Fitting a nanobody to a helix-turn-helix protein from Chitinophaga

The site on this HTH domain-containing protein from Chitinophaga posed a mixed chemical problem. Its helices and loops set greasy side chains, which favor burial, beside charged ones, which are costly to take out of water unless they find a partner. A nanobody had to accommodate both. All structures and binding changes described here came from computational prediction, not from experiment.

Target sequence: MHAYKVIYHLKKISQSIGRTSTGTPKELAQKLNICERQVHRYIQLLKRLGSPIDYCRKRKSYYYKIKGHFSAEFTPFEEENTH

Starting nanobody: QVQLVESGGGLVQAGGSLRLSCAASGSISRYNRRGWYRQAPGKQRELVATISSGGNTGYADSVKGRFTISRDNAKNTVYLQMNSLKPEDTAVYYCRHVDFGEDDVEIYWGQGTQVTVSS

Residues are numbered sequentially along each chain, not by an antibody scheme. At the start, the binder's CDR3 laid F100 against target I7 and F77, and V98, V105 and I107 against the patch formed by target L45, R48 and L49. Binder D103 formed a salt bridge with target K5, while binder Y37 and R96 engaged target E73. In CDR1, Y31 rested on target Y4, I7 and E80. Each step made substitutions in the working design, the best one so far, and was compared with it.

Step 1 introduced N56G+V105L, and predicted binding was stronger. In CDR3, V105 had packed on target L45 alone, whereas the longer leucine reached L49 too, plausibly burying more of that greasy helical surface. In CDR2, N56 had only grazed target E79, and glycine made no lasting contact. Binder D103 also gained a hydrogen bond to target Y42. The leucine offered the clearer explanation, though the substitutions were not tested separately. Both entered the working design.

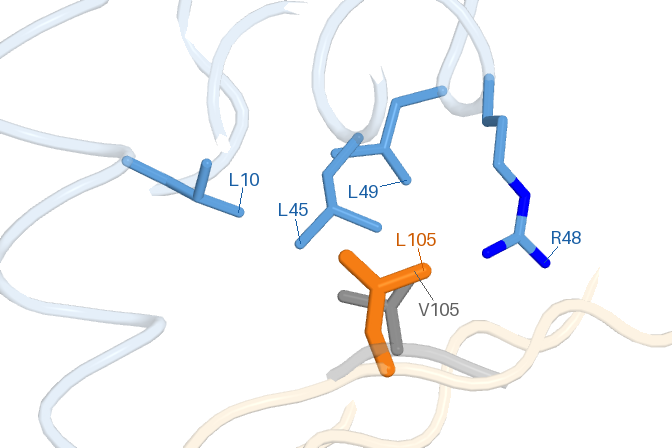
V105L beside target L10, L45, R48 and L49, with the old side chain in gray, the new one in orange and target residues in blue. The close-ups each come from a single predicted structure, whose polar contacts are dashed; the text counts only contacts that most of the models share.

With Y31G+G54A in step 2, computed binding went down. Glycine removed the ring that had covered target Y4 and I7, while CDR2 position 54 stayed clear of the target either way. Binder D103 lost its hydrogen bond to target Y42, and although binder D104 and the L105 backbone picked up target R48, this apparently did not compensate. The pair was dropped.

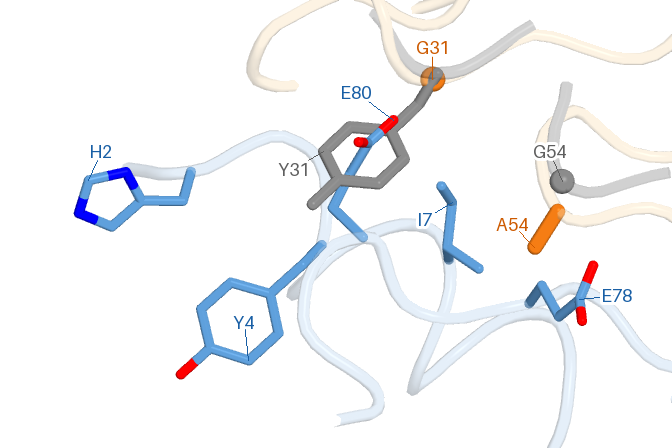
Y31G+G54A with target H2, Y4, I7, E78 and E80.

Step 3, V98N+D103P, was expected to reduce affinity sharply. No reliable complex could be modelled, so only the old contacts offered clues. V98 had packed on target L49, a poor neighbor for polar asparagine. D103 had rested on target K5, bonded to Y42 and held R41 through both charge and backbone. Proline lacks that charge and restricts the backbone, so either substitution could have been responsible. Neither was kept.

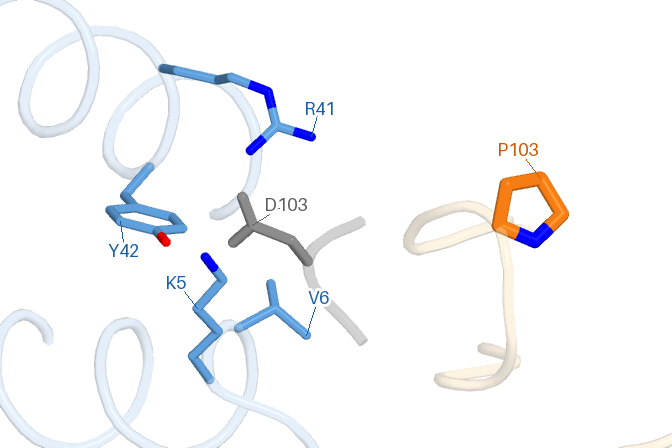
D103P, with the variant laid onto the earlier pose, near target K5, V6, R41 and Y42.

Y31L+G101S, in step 4, left predicted binding about the same. Leucine preserved the packing on target Y4 and I7 and added E79, suggesting that position 31 did not require an aromatic ring. Serine in CDR3 merely brushed target Y4 and V6, as glycine had. Binder F100 gained packing on target Y4, but binder D103 let go of target K5 and Y42. The working design stood.

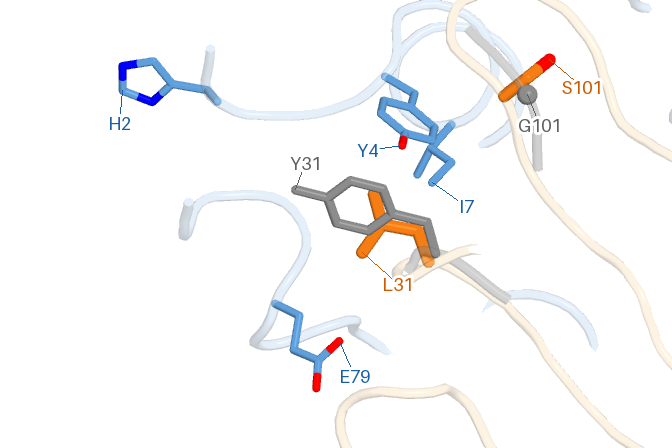
Y31L+G101S among target H2, Y4, I7 and E79.

The step 5 variant, S52T+G101L, was expected to be a stronger binder. In CDR2, S52 had scarcely reached target E78, but threonine, with its extra methyl group, packed on the nonpolar ring of target P76. L101 remained at the fringe of target Y4 and V6. Elsewhere, binder D103 gained packing on target Y42, and binder D104 lost a salt bridge to target R41. The new proline contact may have helped, but an indirect effect of leucine on the loop was also possible. Both substitutions were carried forward.

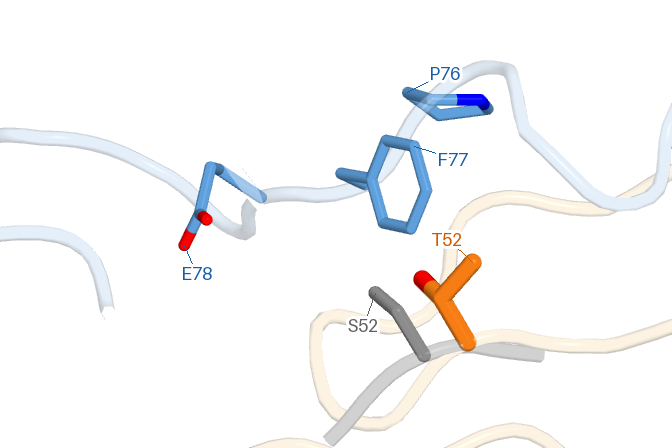
S52T next to target P76, F77 and E78.

Step 6 tried Y31F+G58N, with little change in computed binding. Phenylalanine kept the packing on target Y4 and I7 but, lacking a hydroxyl, gave up the hydrogen bond that Y31 now made to the target H2 backbone. In CDR2, G58 had skimmed target A72, and asparagine found no stable partner. Binder D103 gained a salt bridge to target K5, while binder Y37 lost its bond to target E73. These exchanges may have balanced out, and the pair was not adopted.

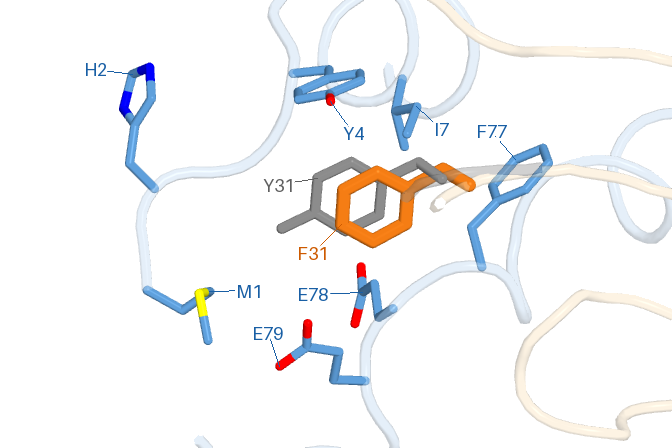
Y31F with target M1, H2, Y4, I7, F77, E78 and E79.

Predicted binding was again essentially unchanged with Y31F+D99N in step 7. F31 lost the bond to target H2 and packed on M1, Y4 and I7. CDR3 position 99 had no persistent target contact with or without its charge, and binder D103 stopped packing on target Y42. Together with the previous step, this suggested that the Y31 hydroxyl was dispensable. The working design stayed as it was.

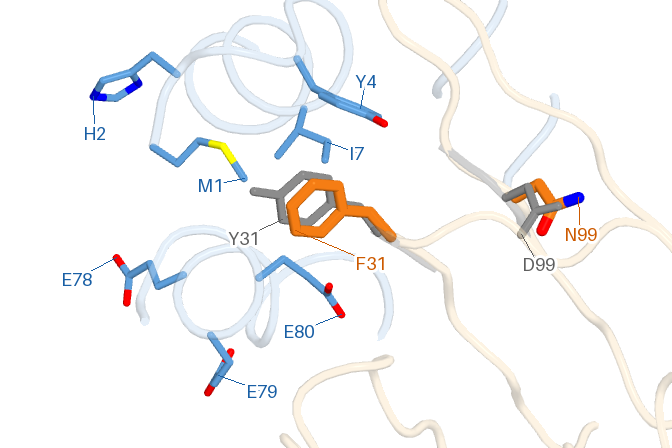
Y31F+D99N with target M1, H2, Y4, I7, E78, E79 and E80.

In step 8, R33G+D104P was predicted to weaken binding greatly, and it yielded no trustworthy pose. R33, in CDR1, had packed on target E73 and hydrogen-bonded to its backbone, which a glycine has no side chain to do. D104 had only light contact with target V6, R41, L45 and R48, but a proline between binder D103 and L105 could have distorted a closely engaged stretch of CDR3. The pair was discarded.

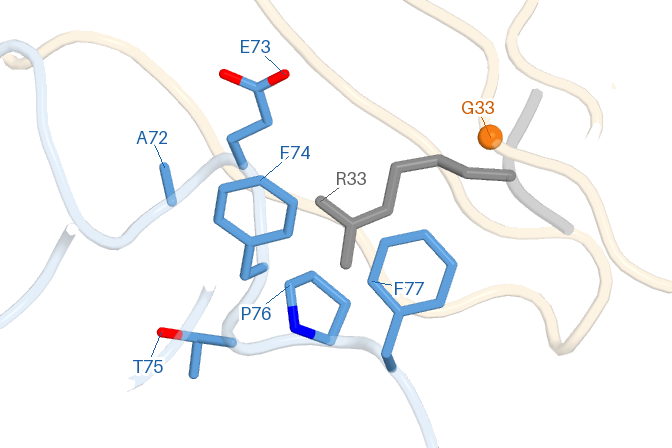
R33G beside the target loop from A72 to F77.

R33S+G58N followed in step 9, and computed binding held roughly level. Serine retained only a faint contact with target E73, while N58 this time packed on target A72. Binder Y31 added target F77, and binder D103 gained a salt bridge to target K5 while losing packing on Y42. The arginine thus seemed replaceable, which pointed to the proline, or to glycine's flexibility, as the trouble in step 8. Nothing was carried forward.

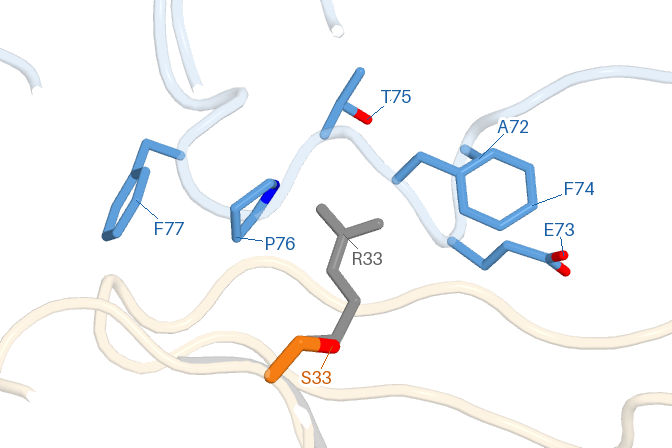
R33S against target A72, E73, F74, T75, P76 and F77.

Step 10 made T50A+L105W, expected to be a much weaker binder. The variant could not be placed on the target with confidence. T50, in CDR2, had made only marginal contact with target A72, whereas L105 had sat on target L45 and L49. Tryptophan may have been too bulky for that spot, although a structural role for T50 could not be excluded. The working design was retained.

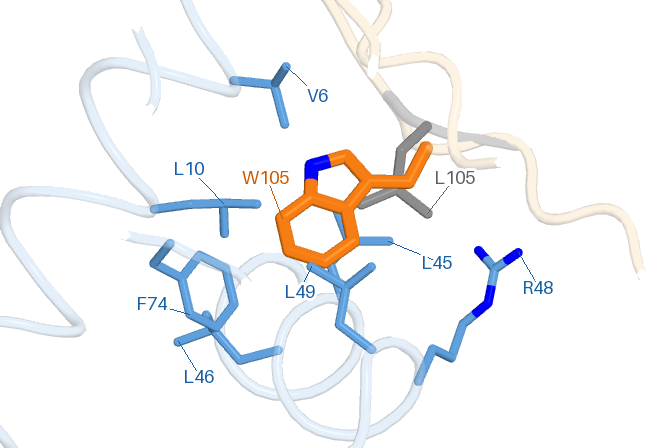
L105W, with the variant laid onto the earlier pose, among target V6, L10, L45, L46, R48, L49 and F74.

Computed binding fell steeply with D103Y+L105Y in step 11. Here too there was no dependable pose. D103 had been packing on target K5 and Y42, hydrogen-bonding to Q38 and Y42, and forming a salt bridge with R41, a network that a large neutral ring would struggle to reproduce. The other tyrosine brought bulk and a hydroxyl to the position that had faced target L45 and L49. Both were set aside.

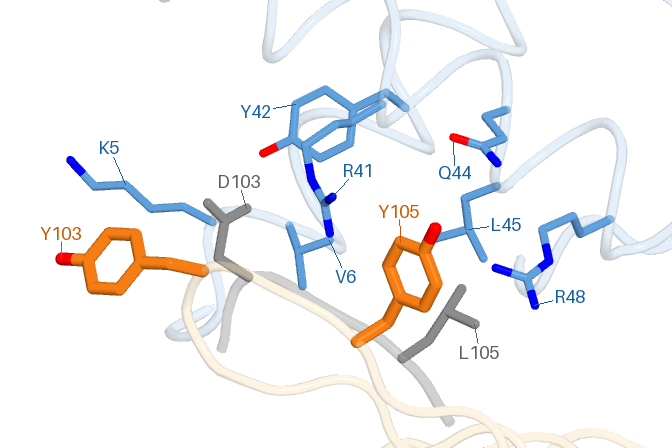
D103Y+L105Y with target K5, V6, R41, Y42, Q44, L45 and R48.

Step 12, G54K+L105I, was expected to leave affinity much as it was. Isoleucine, the same size as leucine, kept the packing on target L45 and L49 and added R48. K54 approached target E78 and E80, where glycine had made no contact, but formed no salt bridge. Opposite charges loosely associated in water often contribute little. The working design did not change.

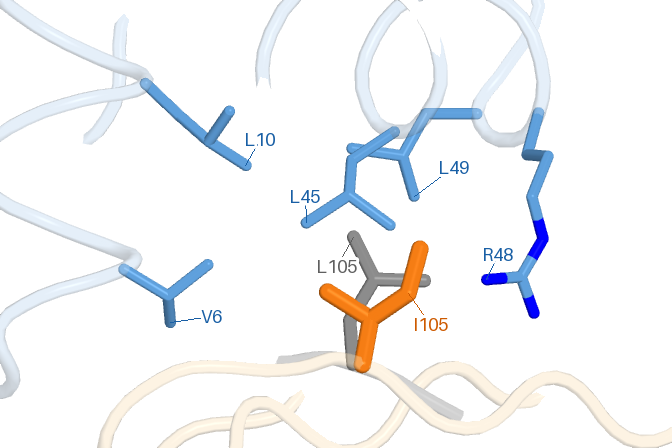
L105I with target V6, L10, L45, R48 and L49.

L101G+L105V, in step 13, restored two starting residues, and predicted binding was far weaker. Valine packed on target V6 and L45 but no longer reached L49, echoing step 1 in reverse. Position 101 stayed peripheral to target Y4 and V6, while binder D103 lost its hydrogen bond to target Q38 and its packing on Y42. The shorter reach at 105 and a looser loop could both have contributed. Both leucines stayed in the working design.

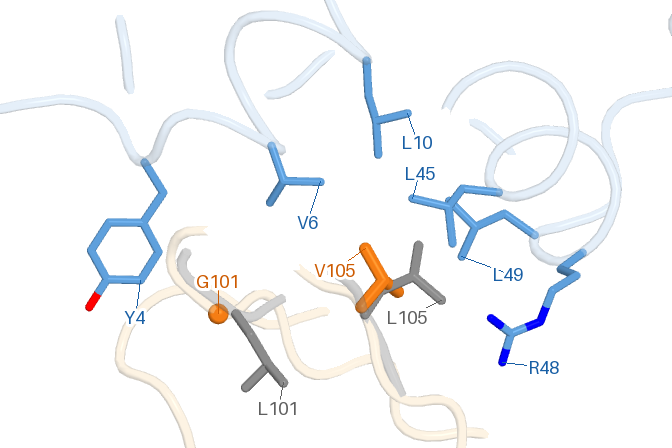
L101G+L105V near target Y4, V6, L10, L45, R48 and L49.

In step 14, R33K+G58Q made no appreciable difference to computed binding. Lysine exchanged the arginine's packing and backbone bond at target E73 for a salt bridge. Glutamine packed on target A72 and E73 and bonded to the H69 backbone. Binder Y31 and F100 added packing on target F77 and F74, respectively, but binder Y37 lost its bond to target E73. A richer set of contacts brought no predicted benefit, and the pair was left behind.

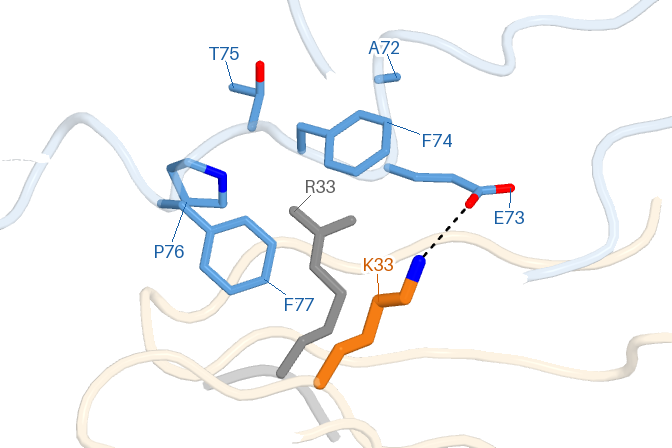
R33K alongside target loop residues A72 through F77.

The T50V+E102Y variant of step 15 was expected to bind about as well as the working design. Valine firmed up the contact with target A72. In CDR3, E102 had packed on target Y4 and made backbone-to-backbone hydrogen bonds with K5 and V6. Tyrosine preserved all of these and added packing on K5, though binder D103 lost packing on target Y42. Main-chain bonds can survive a change of side chain, which probably explained the tolerance. Neither substitution was adopted.

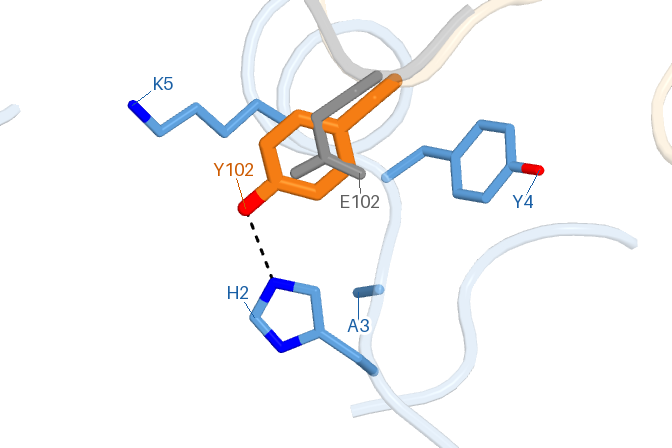
E102Y beside target H2, A3, Y4 and K5.

Step 16 brought Y31W+L101N and was predicted to weaken binding. Tryptophan spread over target H2, A3, Y4 and I7, losing the tyrosine's hydrogen bond, and N101 remained as peripheral as leucine. Binder T50 and D104 gained contacts with target E73 and R48. However, binder F100 left target V6, and binder E102 and D103 lost their backbone bond and packing, respectively, with target K5. Either substitution might have unsettled CDR3, and both were rejected.

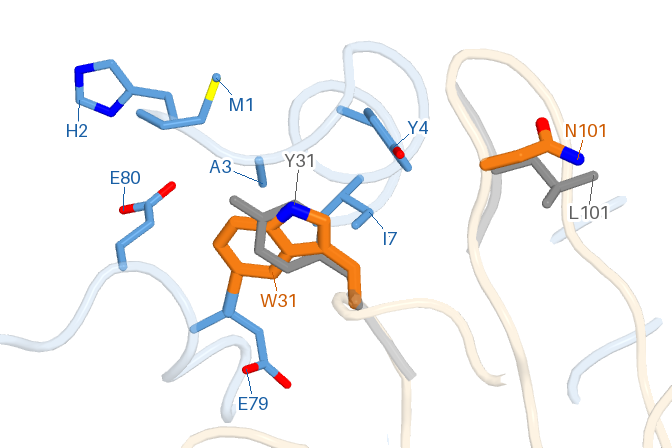
Y31W+L101N with target M1, H2, A3, Y4, I7, E79 and E80.

With G56K+D103G in step 17, predicted binding was weaker. G56 had lightly touched target P76, whereas lysine put a positive charge near target K11. G103 abandoned the aspartate's polar network and only brushed target V6, R41 and L45. The pose shifted, with binder F100 trading target V6 and F77 for F74, and binder D104 taking over the salt bridge to target R41. Repulsion and the missing carboxylate were both plausible causes. The working design was kept.

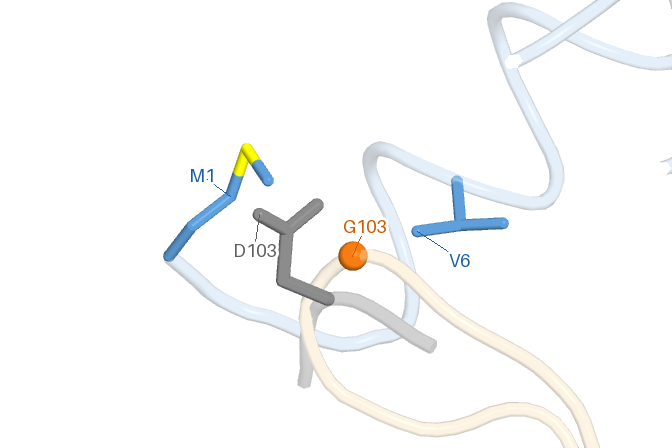
D103G, with the old binder laid onto the new pose, near target M1 and V6.

Step 18, E102D+D103I, was expected to reduce affinity substantially. D102 packed on target H2 instead of Y4 and lost the backbone bonds to K5 and V6. Nonpolar I103 kept only the backbone bond to target R41. The binder shifted, and new salt bridges from its D104 to target R41 and R48 apparently could not replace the original grip. Neither substitution went forward.

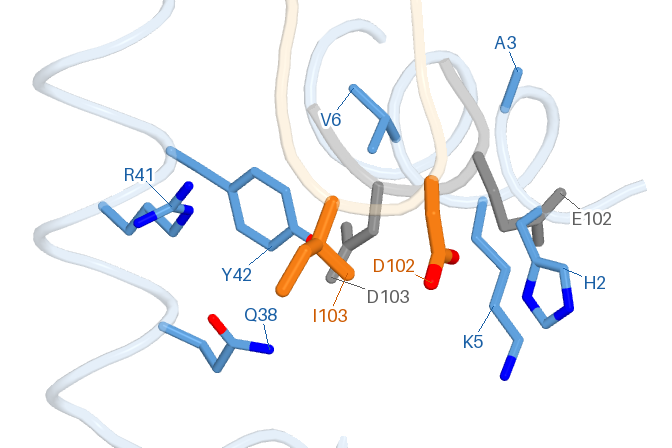
E102D+D103I with target H2, A3, K5, V6, Q38, R41 and Y42.

For R33Y+D103E in step 19, computed binding went down a long way. Y33 packed on target E73 and F77 but lost the arginine's hydrogen bond. Glutamate preserved the negative charge at 103, yet retained only the backbone bond to target R41, and binder E102 lost its backbone bond to target K5. This suggested that side-chain length mattered as well as charge, although the tyrosine may have shared responsibility. The pair was dropped.

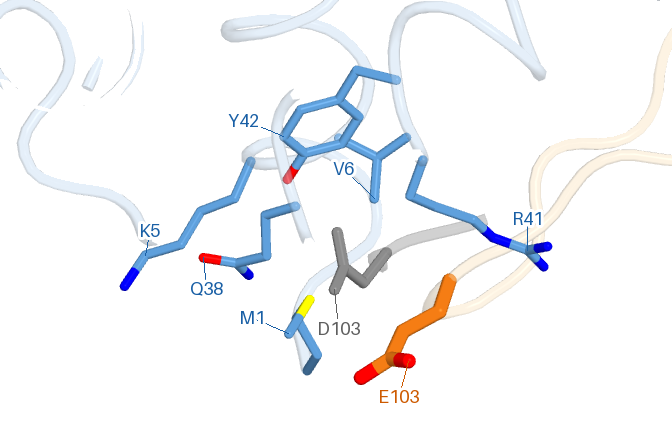
D103E with target M1, K5, V6, Q38, R41 and Y42.

The best design overall was the one from step 5, carrying S52T+N56G+G101L+V105L. It was expected to be a far stronger binder than the starting nanobody, and its interface was modelled with moderate confidence.

Final nanobody: QVQLVESGGGLVQAGGSLRLSCAASGSISRYNRRGWYRQAPGKQRELVATITSGGGTGYADSVKGRFTISRDNAKNTVYLQMNSLKPEDTAVYYCRHVDFLEDDLEIYWGQGTQVTVSS

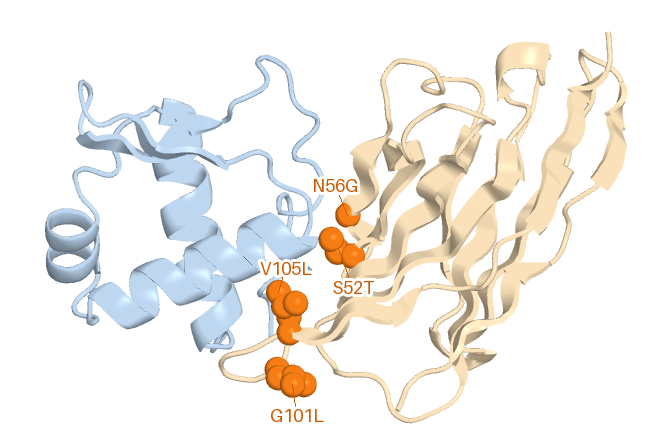
The whole final complex, with the target in pale blue, the binder in pale orange and side chains that differ from the start as orange spheres.

The predictions favored an interface carried mainly by CDR3. At binder 103 they favored aspartate, set among target K5, Q38, R41 and Y42. Every variant that replaced it had weaker predicted binding, though each also carried another substitution. At binder 105 they favored leucine or isoleucine, spanning target L45 and L49, over valine or large aromatics. At binder 102, glutamate and tyrosine both preserved backbone pairing with target K5 and V6. Binder V98, F100 and I107 supplied further nonpolar packing, and binder Y37 and R96 met target E73, but these preferences were largely untested.

Around that core, the predictions accepted tyrosine, phenylalanine or leucine at binder 31, covering target Y4 and I7, and arginine, lysine or serine at binder 33. They favored T52, against target P76, together with L101. As inferences from paired substitutions, they argued against prolines at binder 103 and 104, glycine or tryptophan at 31, a positive charge near target K11, and extra peripheral contacts gained at the expense of the central CDR3 grip.